# Variants of a minibinder against NAC domain-containing protein 68

The target was the NAC domain of NAC domain-containing protein 68 from Arabidopsis thaliana.

Target sequence: GLIGYRFSPTGEEVINHYLKNKLLGKYWLVDEAISEINILSHKPSKDLPKLARIQSEDLEWYFFSPIEYTNPNKMKMKRTTGSGFWKPTGVDREIRDKRGNGVVIGIKKTLVYHEGKSPHGVRTPWVMHEYHITCLPHHKRKYVVCQVKYK

Starting binder sequence: NAARIAEIDRIVADALARLQALEAKNGSEALLEAVQIFEDAADGGEKVSLSGYSPDTREYIILSRQMRRLFREKRILMNLERERRFARKYGLNQ

Backbone model:
């Protein structure tokens, strides 16, 4: 409508449009809405709001971020930053295709940013929903979408 | 403004449908490669010509560039509307 224009994709849109097109090389369809950063290279309060393509009055910002692992076997995702870490919280949620039979197309993980050294950090109001595609071969899953919120 | 954003959404929807039809007819890999080559040359400041591409490939490149420009315009409009609402709420032009 005339009031309240904002960028607020559904989880299905994040997977099927933004993440899938990014991973298939159709960057021109998505790169004006969602910038690419390394989420682990930034302190949320200092960096993230100014790095987003679409500025938000709802205190939320979207990024593509590469998946990083703690070891060469790619068994465990890296969650640490220079001054803190993202701690998983709650249960992972399935994202389903809204067309057809509701097939699972992705997973939404929720994390809370903590300042300091894991596991003894101080909880902050920074929350992230991390969107993972599951409807492409694993070797093509090079990025996630990070929806970062300040609560 | 809201009217322009709605117009952009209509144009983008039509363009996306056409891009999908071109992919179904020609295969997506060759079309994507052509867009990549064209965009890389243009980003490097080269004057690029569409005359060396088939009509379908030319249309795909033109539509892809149009969609990217429209997404940029939409982003700018959305950011301006956010700035106007913030300035109105707090009088930030004091």
């Amino acid at each position: 409508g005339l009031i309240g224009y904002r960028f607020s994709p559904t989880g299905e849109e994040v997977i099927n449009h933004y993440l899938k097109n990014k991973l298939l090389g159709k960057y021109w369809l998505v790169d004006e809405a969602i910038s690419e950063i390394n989420i682990l290279s930034h302190k949320p309060s200092k960096d993230l709001p100014k790095l987003a393509r679409i500025q938000s009055e709802d205190l939320e910002w979207y990024f593509f971020s590469p998946i990083e692992y703690t070891n060469p076997n790619k068994m465990k995702m890296k969650r640490t930053t220079g001054s803190g870490f993202w701690k998983p919280t709650g249960v992972d949620r399935e994202i389903r295709d809204k067309r057809g039979n509701g097939v699972v197309i992705g997973i939404k993980k929720t994390l809370v940013y903590h300042e300091g050294k894991s596991p003894h950090g101080v909880r902050t109001p920074w929350v992230m929903h991390e969107y993972h595609i599951t409807c492409l071969p694993h070797h093509k899953r090079k990025y996630v979408v990070c929806q970062v919120k300040y609560k | 403004n809201a009217a322009r954003i709605a117009e952009i959404d209509r144009i983008v929807a039509d363009a996306l449908a056409r891009l999908q039809a071109l992919e179904a007819k020609n295969g997506s890999e060759a079309l994507l490669e052509a867009v990549q080559i064209f965009e890389d040359a243009a980003d490097g400041g080269e004057k690029v010509s569409l005359s060396g591409y088939s009509p379908d490939t030319r249309e795909y490149i033109i539509l892809s560039r149009q969609m990217r420009r429209l997404f940029r315009e939409k982003r700018i409009l959305m950011n301006l509307e956010r700035e106007r609402r913030f300035a109105r709420k707090y009088g930030l032009n004091q």

None of these binders was made or assayed, and every structure and binding effect is a prediction.

## Helix 3 and the target's R53–E57 loop

The first variant combined Q36->I, M78->G and N79->Y. On binder helix 2, Q36 had only grazed target Y27. On helix 3, M78 had rested against target R6, F7 and I54, and N79 had hydrogen-bonded to the backbone of target R53 and Q55. The variant was predicted to bind far more weakly than the start, which remained the running best. No reliable pose emerged. Glycine may have removed a hydrophobic contact and tyrosine may have disrupted the backbone bonds, but the effects could not be separated.

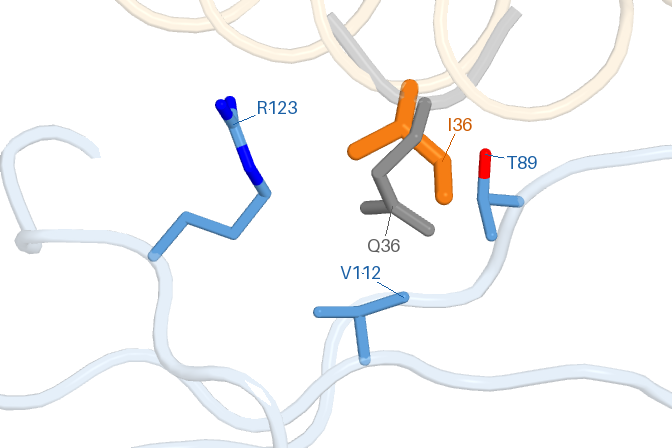
Q36->I near target T89, V112 and R123, with the previous binder overlaid on the new pose (old side chain gray, new one orange, target residues blue). Each close-up shows one of several predicted models, with close polar atoms joined by dashes; the discussion ignores those that don't recur across predictions.

R85->Y replaced a helix 3 arginine that formed a salt bridge with target E57. Predicted binding was essentially unchanged, and the swap was not kept. The tyrosine only brushed target I3 and E57, which suggested that the salt bridge was dispensable.

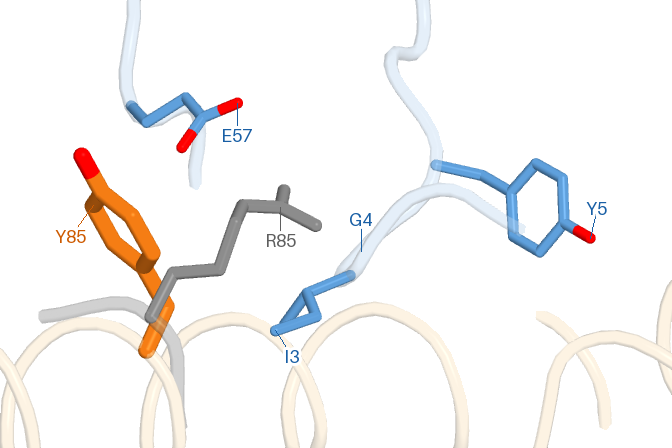
R85->Y beside target I3, G4, Y5 and E57.

R75->V altered a helix 3 residue that made a salt bridge and a backbone hydrogen bond with target E32, while lying against target I54 and the like-charged R53. This variant was predicted to bind about as tightly as the running best and was set aside. Valine touched only target I54, and binder R68 picked up a salt bridge with target E32. That new pairing, with relief of the charge repulsion, may have offset the lost bonds.

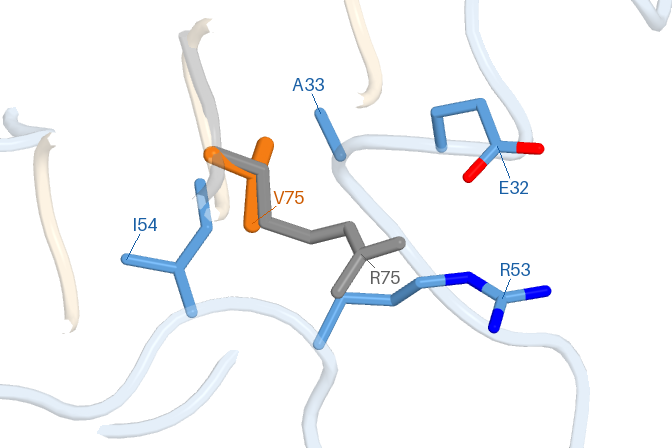
R75->V among target E32, A33, R53 and I54.

R75->H exchanged the same arginine, between target E32, R53 and I54, for histidine. Binding was predicted to be far weaker, so R75 stayed. The binder could not be placed with confidence, leaving no contacts to explain the result. Possibly a rigid polar ring could neither reach like arginine nor pack like valine.

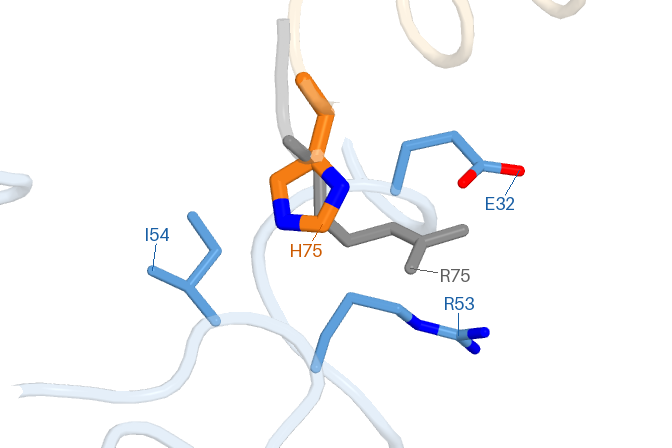
R75->H with target E32, R53 and I54.

## Helix 1 and the surface around target W28

L32->E, Y60->W and F71->N were tried together. Binder L32 had lain against target K26 and W28, binder Y60 against target W28, and binder F71 against target L29 and E32. The combination was predicted to bind far more weakly and was dropped. It had no dependable pose. Polar groups beside a largely hydrophobic patch, or crowding by the larger ring, could have been responsible.

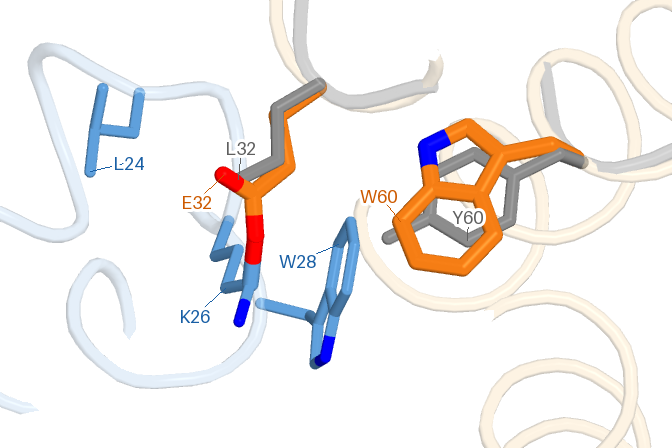
L32->E and Y60->W near target L24, K26 and W28, with the previous binder overlaid on the new pose.

A17->K changed a helix 1 position with no lasting target contact. The variant was predicted to bind more tightly and became the running best, so K17 was carried forward. The lysine also made no steady contact, and the interface offered no explanation for the gain.

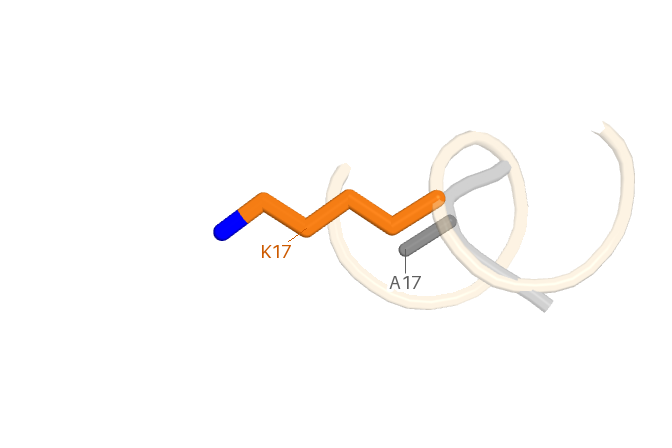
A17->K, with no target residue near enough to be drawn.

S64->K replaced a helix 3 serine that sat against target W28 and hydrogen-bonded to it. The lysine variant was predicted to bind far more weakly than the running best and was discarded. No trustworthy pose was found. A long, charged side chain probably lacked room so close to the tryptophan ring.

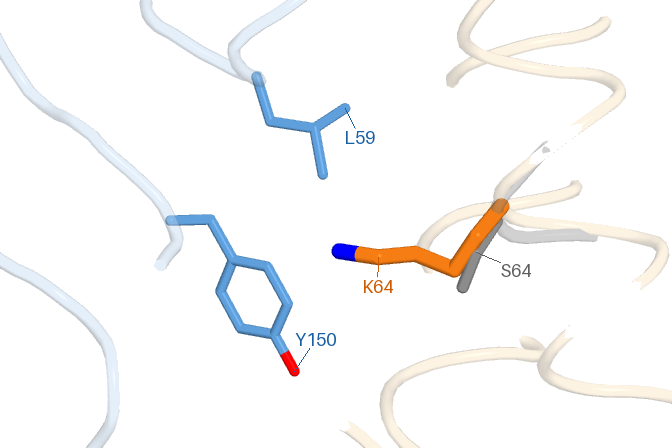
S64->K near target L59 and Y150, with the previous binder superimposed on the new pose.

F71->G removed the helix 3 ring that covered target L29 and E32. Predicted binding hardly moved, and F71 was retained. Glycine made only glancing contact with target E32, while binder N1 and A2 gained contacts with target Y5 and L2, respectively. Either the ring contributed little or such adjustments made up for it.

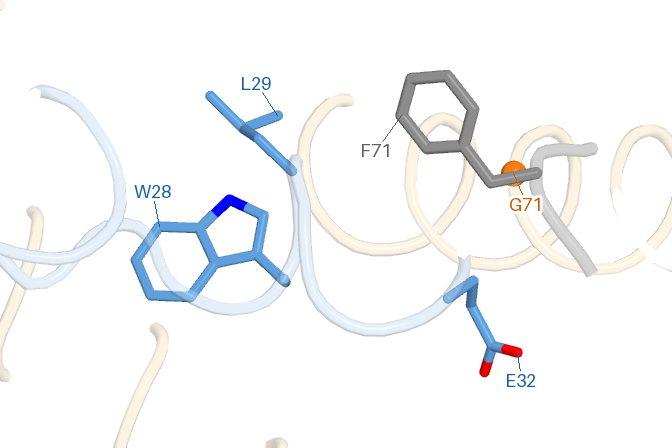
F71->G beside target W28, L29 and E32.

I5->M changed a helix 1 residue that leaned on target Y5. The variant was predicted to bind much like the running best and was not adopted. Methionine met the same tyrosine, although binder S64 lost its contacts with target W28. Either hydrophobic side chain appeared adequate here.

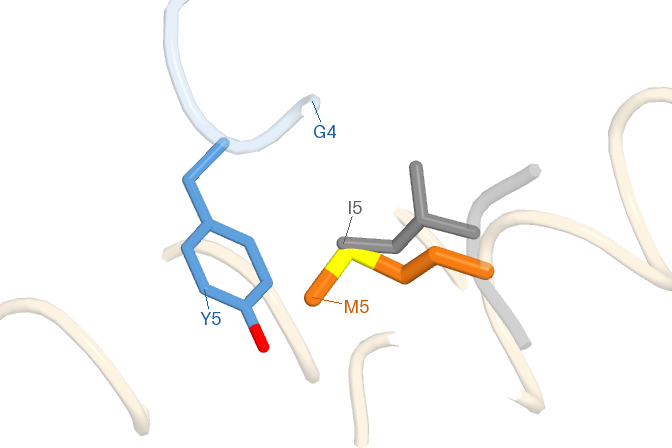
I5->M next to target G4 and Y5.

## Target Y27–E32 and the neighbouring loops

Another variant joined E39->I, R68->Y and R82->S. Binder E39, on helix 2, had touched target Y27. On helix 3, R68 had lain across target Y27 and W28 with a salt bridge to D31, and R82 had run along target Q55, S56 and E57. Predicted binding stayed level, and none of the swaps was kept. Binder I39 still touched target Y27, Y68 met target Y27, W28 and E32, and S82 hydrogen-bonded to target Q55 and E57. The new contacts may have balanced the lost salt bridge, though opposing effects could have been hidden.

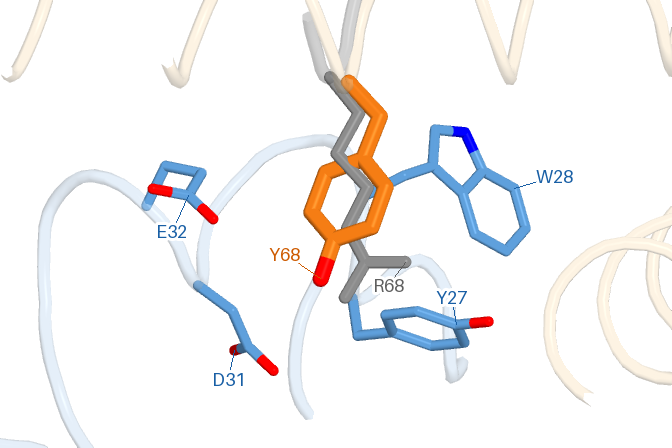
R68->Y with target Y27, W28, D31 and E32.

N79->L replaced the helix 3 amide that bonded to the backbone of target R53 and Q55. This variant was predicted to bind far more weakly, and N79 remained. No credible pose was obtained. Leucine is close to asparagine in size but its side chain cannot hydrogen-bond, so those bonds probably anchored the binder to the loop. That reading also fitted the earlier variant containing N79->Y.

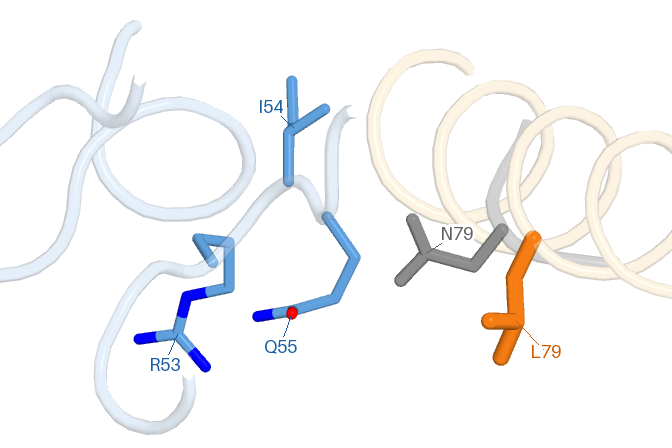
N79->L beside target R53, I54 and Q55.

F71->Y added a hydroxyl to the binder ring lying on target L29 and E32. There was no appreciable change in predicted binding, and the running best stood. Tyrosine kept both partners. Together with the glycine variant, this suggested a tolerant position.

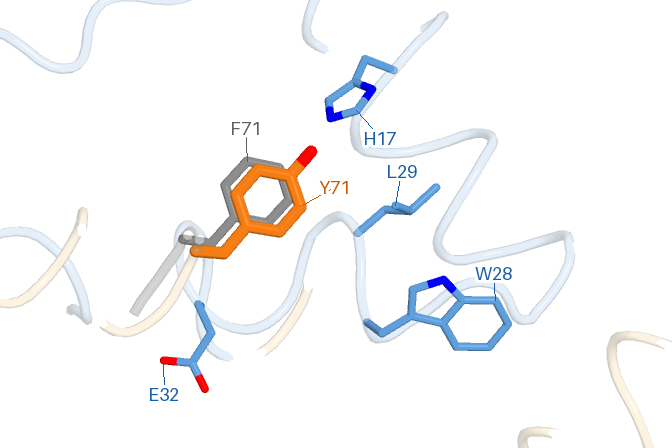
F71->Y among target H17, W28, L29 and E32.

L19->Y enlarged a helix 1 residue that had no consistent contact with the target. The variant was predicted to bind more weakly and was not carried forward. Tyrosine reached target K26 and L29 and hydrogen-bonded to W28. However, binder S64 lost its bond to target W28, R68 left target Y27, and N79 lost its bond to the target R53 backbone. The added bulk may have shifted the binder away from more useful contacts.

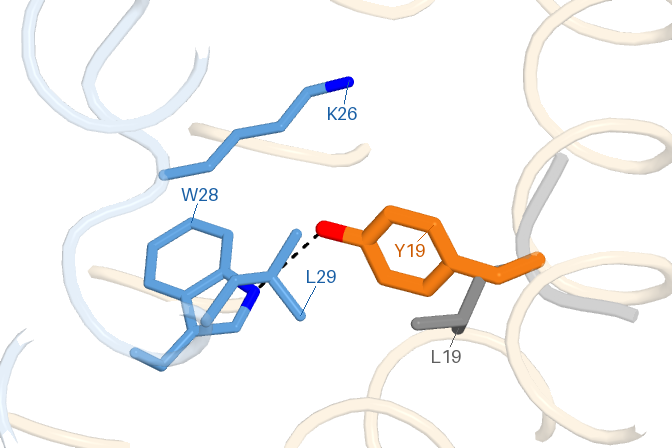
L19->Y near target K26, W28 and L29.

## Helices 2 and 3, from target Q55–E57 to W28

R82->F put an aromatic ring in place of the binder arginine lying along target Q55, S56 and E57. It was predicted to bind more tightly, giving a running best with both K17 and F82. Phenylalanine touched the same loop residues. Its flat, rigid face may have covered them better than a flexible arginine, although the contacts alone did not establish this.

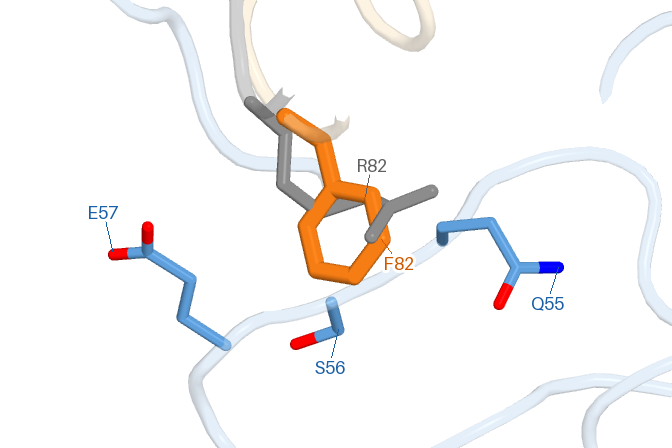
R82->F against target Q55, S56 and E57.

R68->F replaced the binder arginine that spanned target Y27 and W28 and paired with D31. The variant was predicted to bind comparably to the running best, which kept R68. Phenylalanine met target Y27, W28 and E32, as tyrosine had. Aromatic packing seemed able to stand in for the salt bridge.

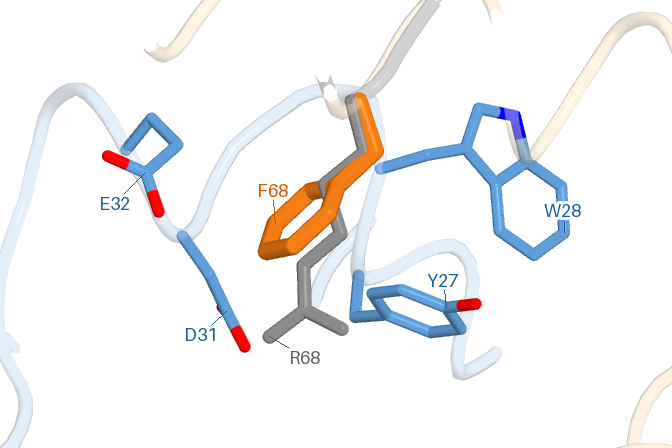
R68->F with target Y27, W28, D31 and E32.

A13->Q, F82->R and R85->E came as a set. Binder A13, on helix 1, had no stable target contact, F82 covered target Q55 to E57, and R85 formed a salt bridge with target E57. Far weaker binding was predicted, and the set was rejected. Binder Q13 stayed clear of the target, R82 kept the loop contacts, and E85 placed a negative charge beside target E57. Undoing the phenylalanine gain probably contributed, and repulsion may have added a cost that neutral tyrosine at position 85 had avoided.

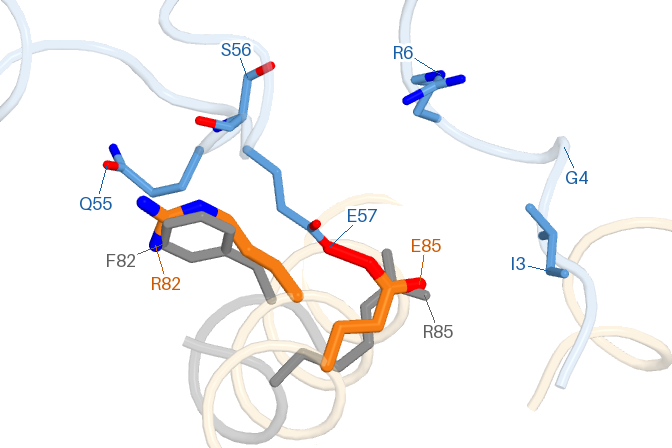
F82->R and R85->E near target I3, G4, R6, Q55, S56 and E57.

R68->K kept the positive charge of the binder residue that contacted target Y27, W28 and D31. The variant was predicted, with some doubt, to bind more weakly, and it was not retained. Lysine touched only target W28. It lost the salt bridge without supplying the broad surface of phenylalanine or tyrosine, which suggested that a flat group mattered more here than charge alone.

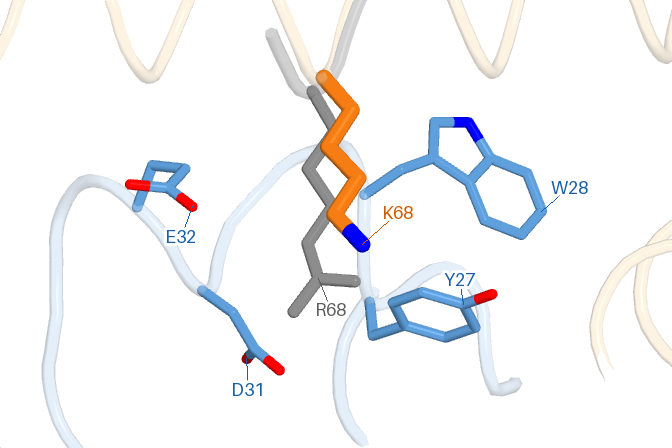
R68->K beside target Y27, W28, D31 and E32.

L32->V and V35->A on helix 2 were combined with S64->A on helix 3. All three original residues had touched target W28, and L32 had also met target K26. This variant was predicted to bind far more tightly and became the running best. The smaller side chains kept those partners. Binder Q36 gained a hydrogen bond to the target G25 backbone and contact with W28, and binder E39 settled against target Y27. The trimming may have let helix 2 sit closer around the tryptophan, but no single swap could be credited.

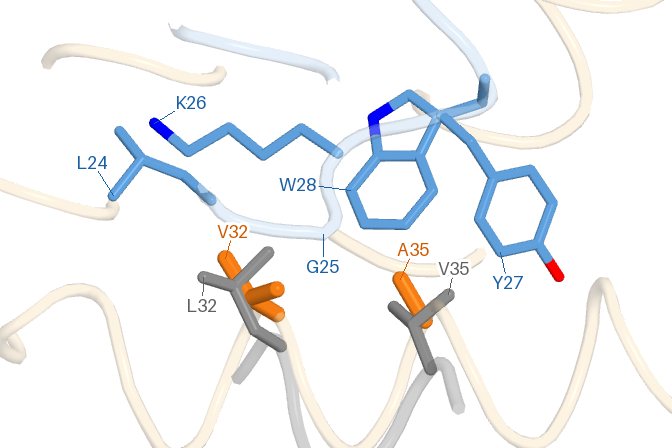
L32->V and V35->A with target L24, G25, K26, Y27 and W28.

F82->Y added a hydroxyl to the binder ring covering target Q55, S56 and E57. Predicted binding was about the same, so F82 stayed. Tyrosine lay on the same residues, suggesting that the ring did the work and the hydroxyl added little.

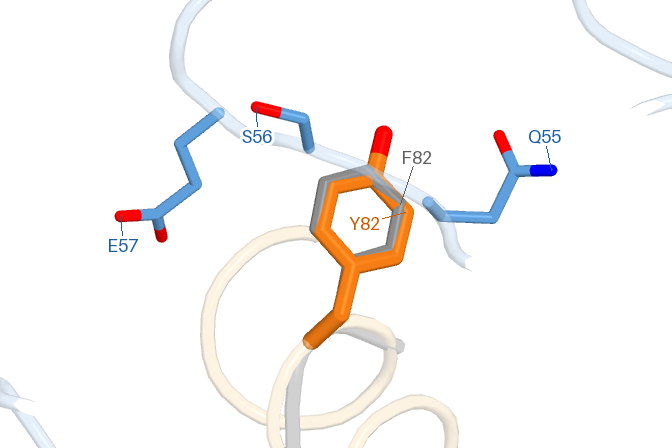
F82->Y against target Q55, S56 and E57.

## The interface as a whole

The best design overall carried A17->K, L32->V, V35->A, S64->A and R82->F. It was predicted to bind far more tightly than the start, with a confidently modelled interface.

Final binder sequence: NAARIAEIDRIVADALKRLQALEAKNGSEALVEAAQIFEDAADGGEKVSLSGYSPDTREYIILARQMRRLFREKRILMNLEFERRFARKYGLNQ

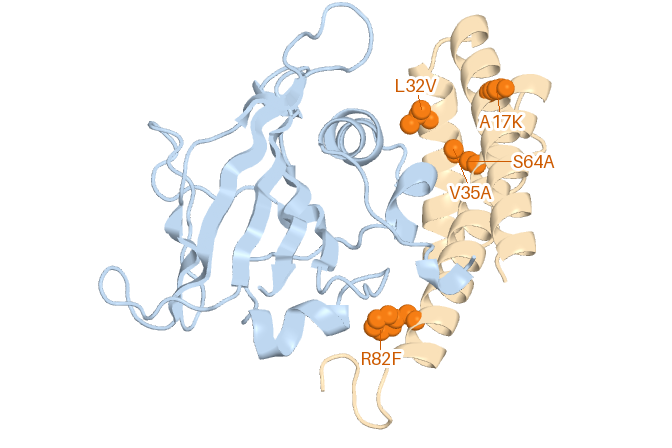
The final complex, with the target pale blue, the binder pale orange and the side chains that differ from the start as orange spheres.

The predictions favored a binder that held both the target's Y27–W28 patch and its R53–E57 loop. At the patch, they preferred small nonpolar residues at binder positions 32, 35 and 64, taken as a group, and arginine or an aromatic ring at 68. At the loop, they favored asparagine at binder position 79 for backbone hydrogen bonds and an aromatic ring at 82. Binder Y60 and M78 added packing but were never varied alone, and K17 helped for no evident reason. Binder positions 5 and 71 tolerated the single swaps tried, and the salt bridges at 75 and 85 could each be given up.

The predictions argued against lysine at binder position 64 and probably at 68, histidine at 75, leucine at 79 and tyrosine at 19. On the less direct evidence of combined swaps, they also disfavored acidic binder residues beside target W28 or E57.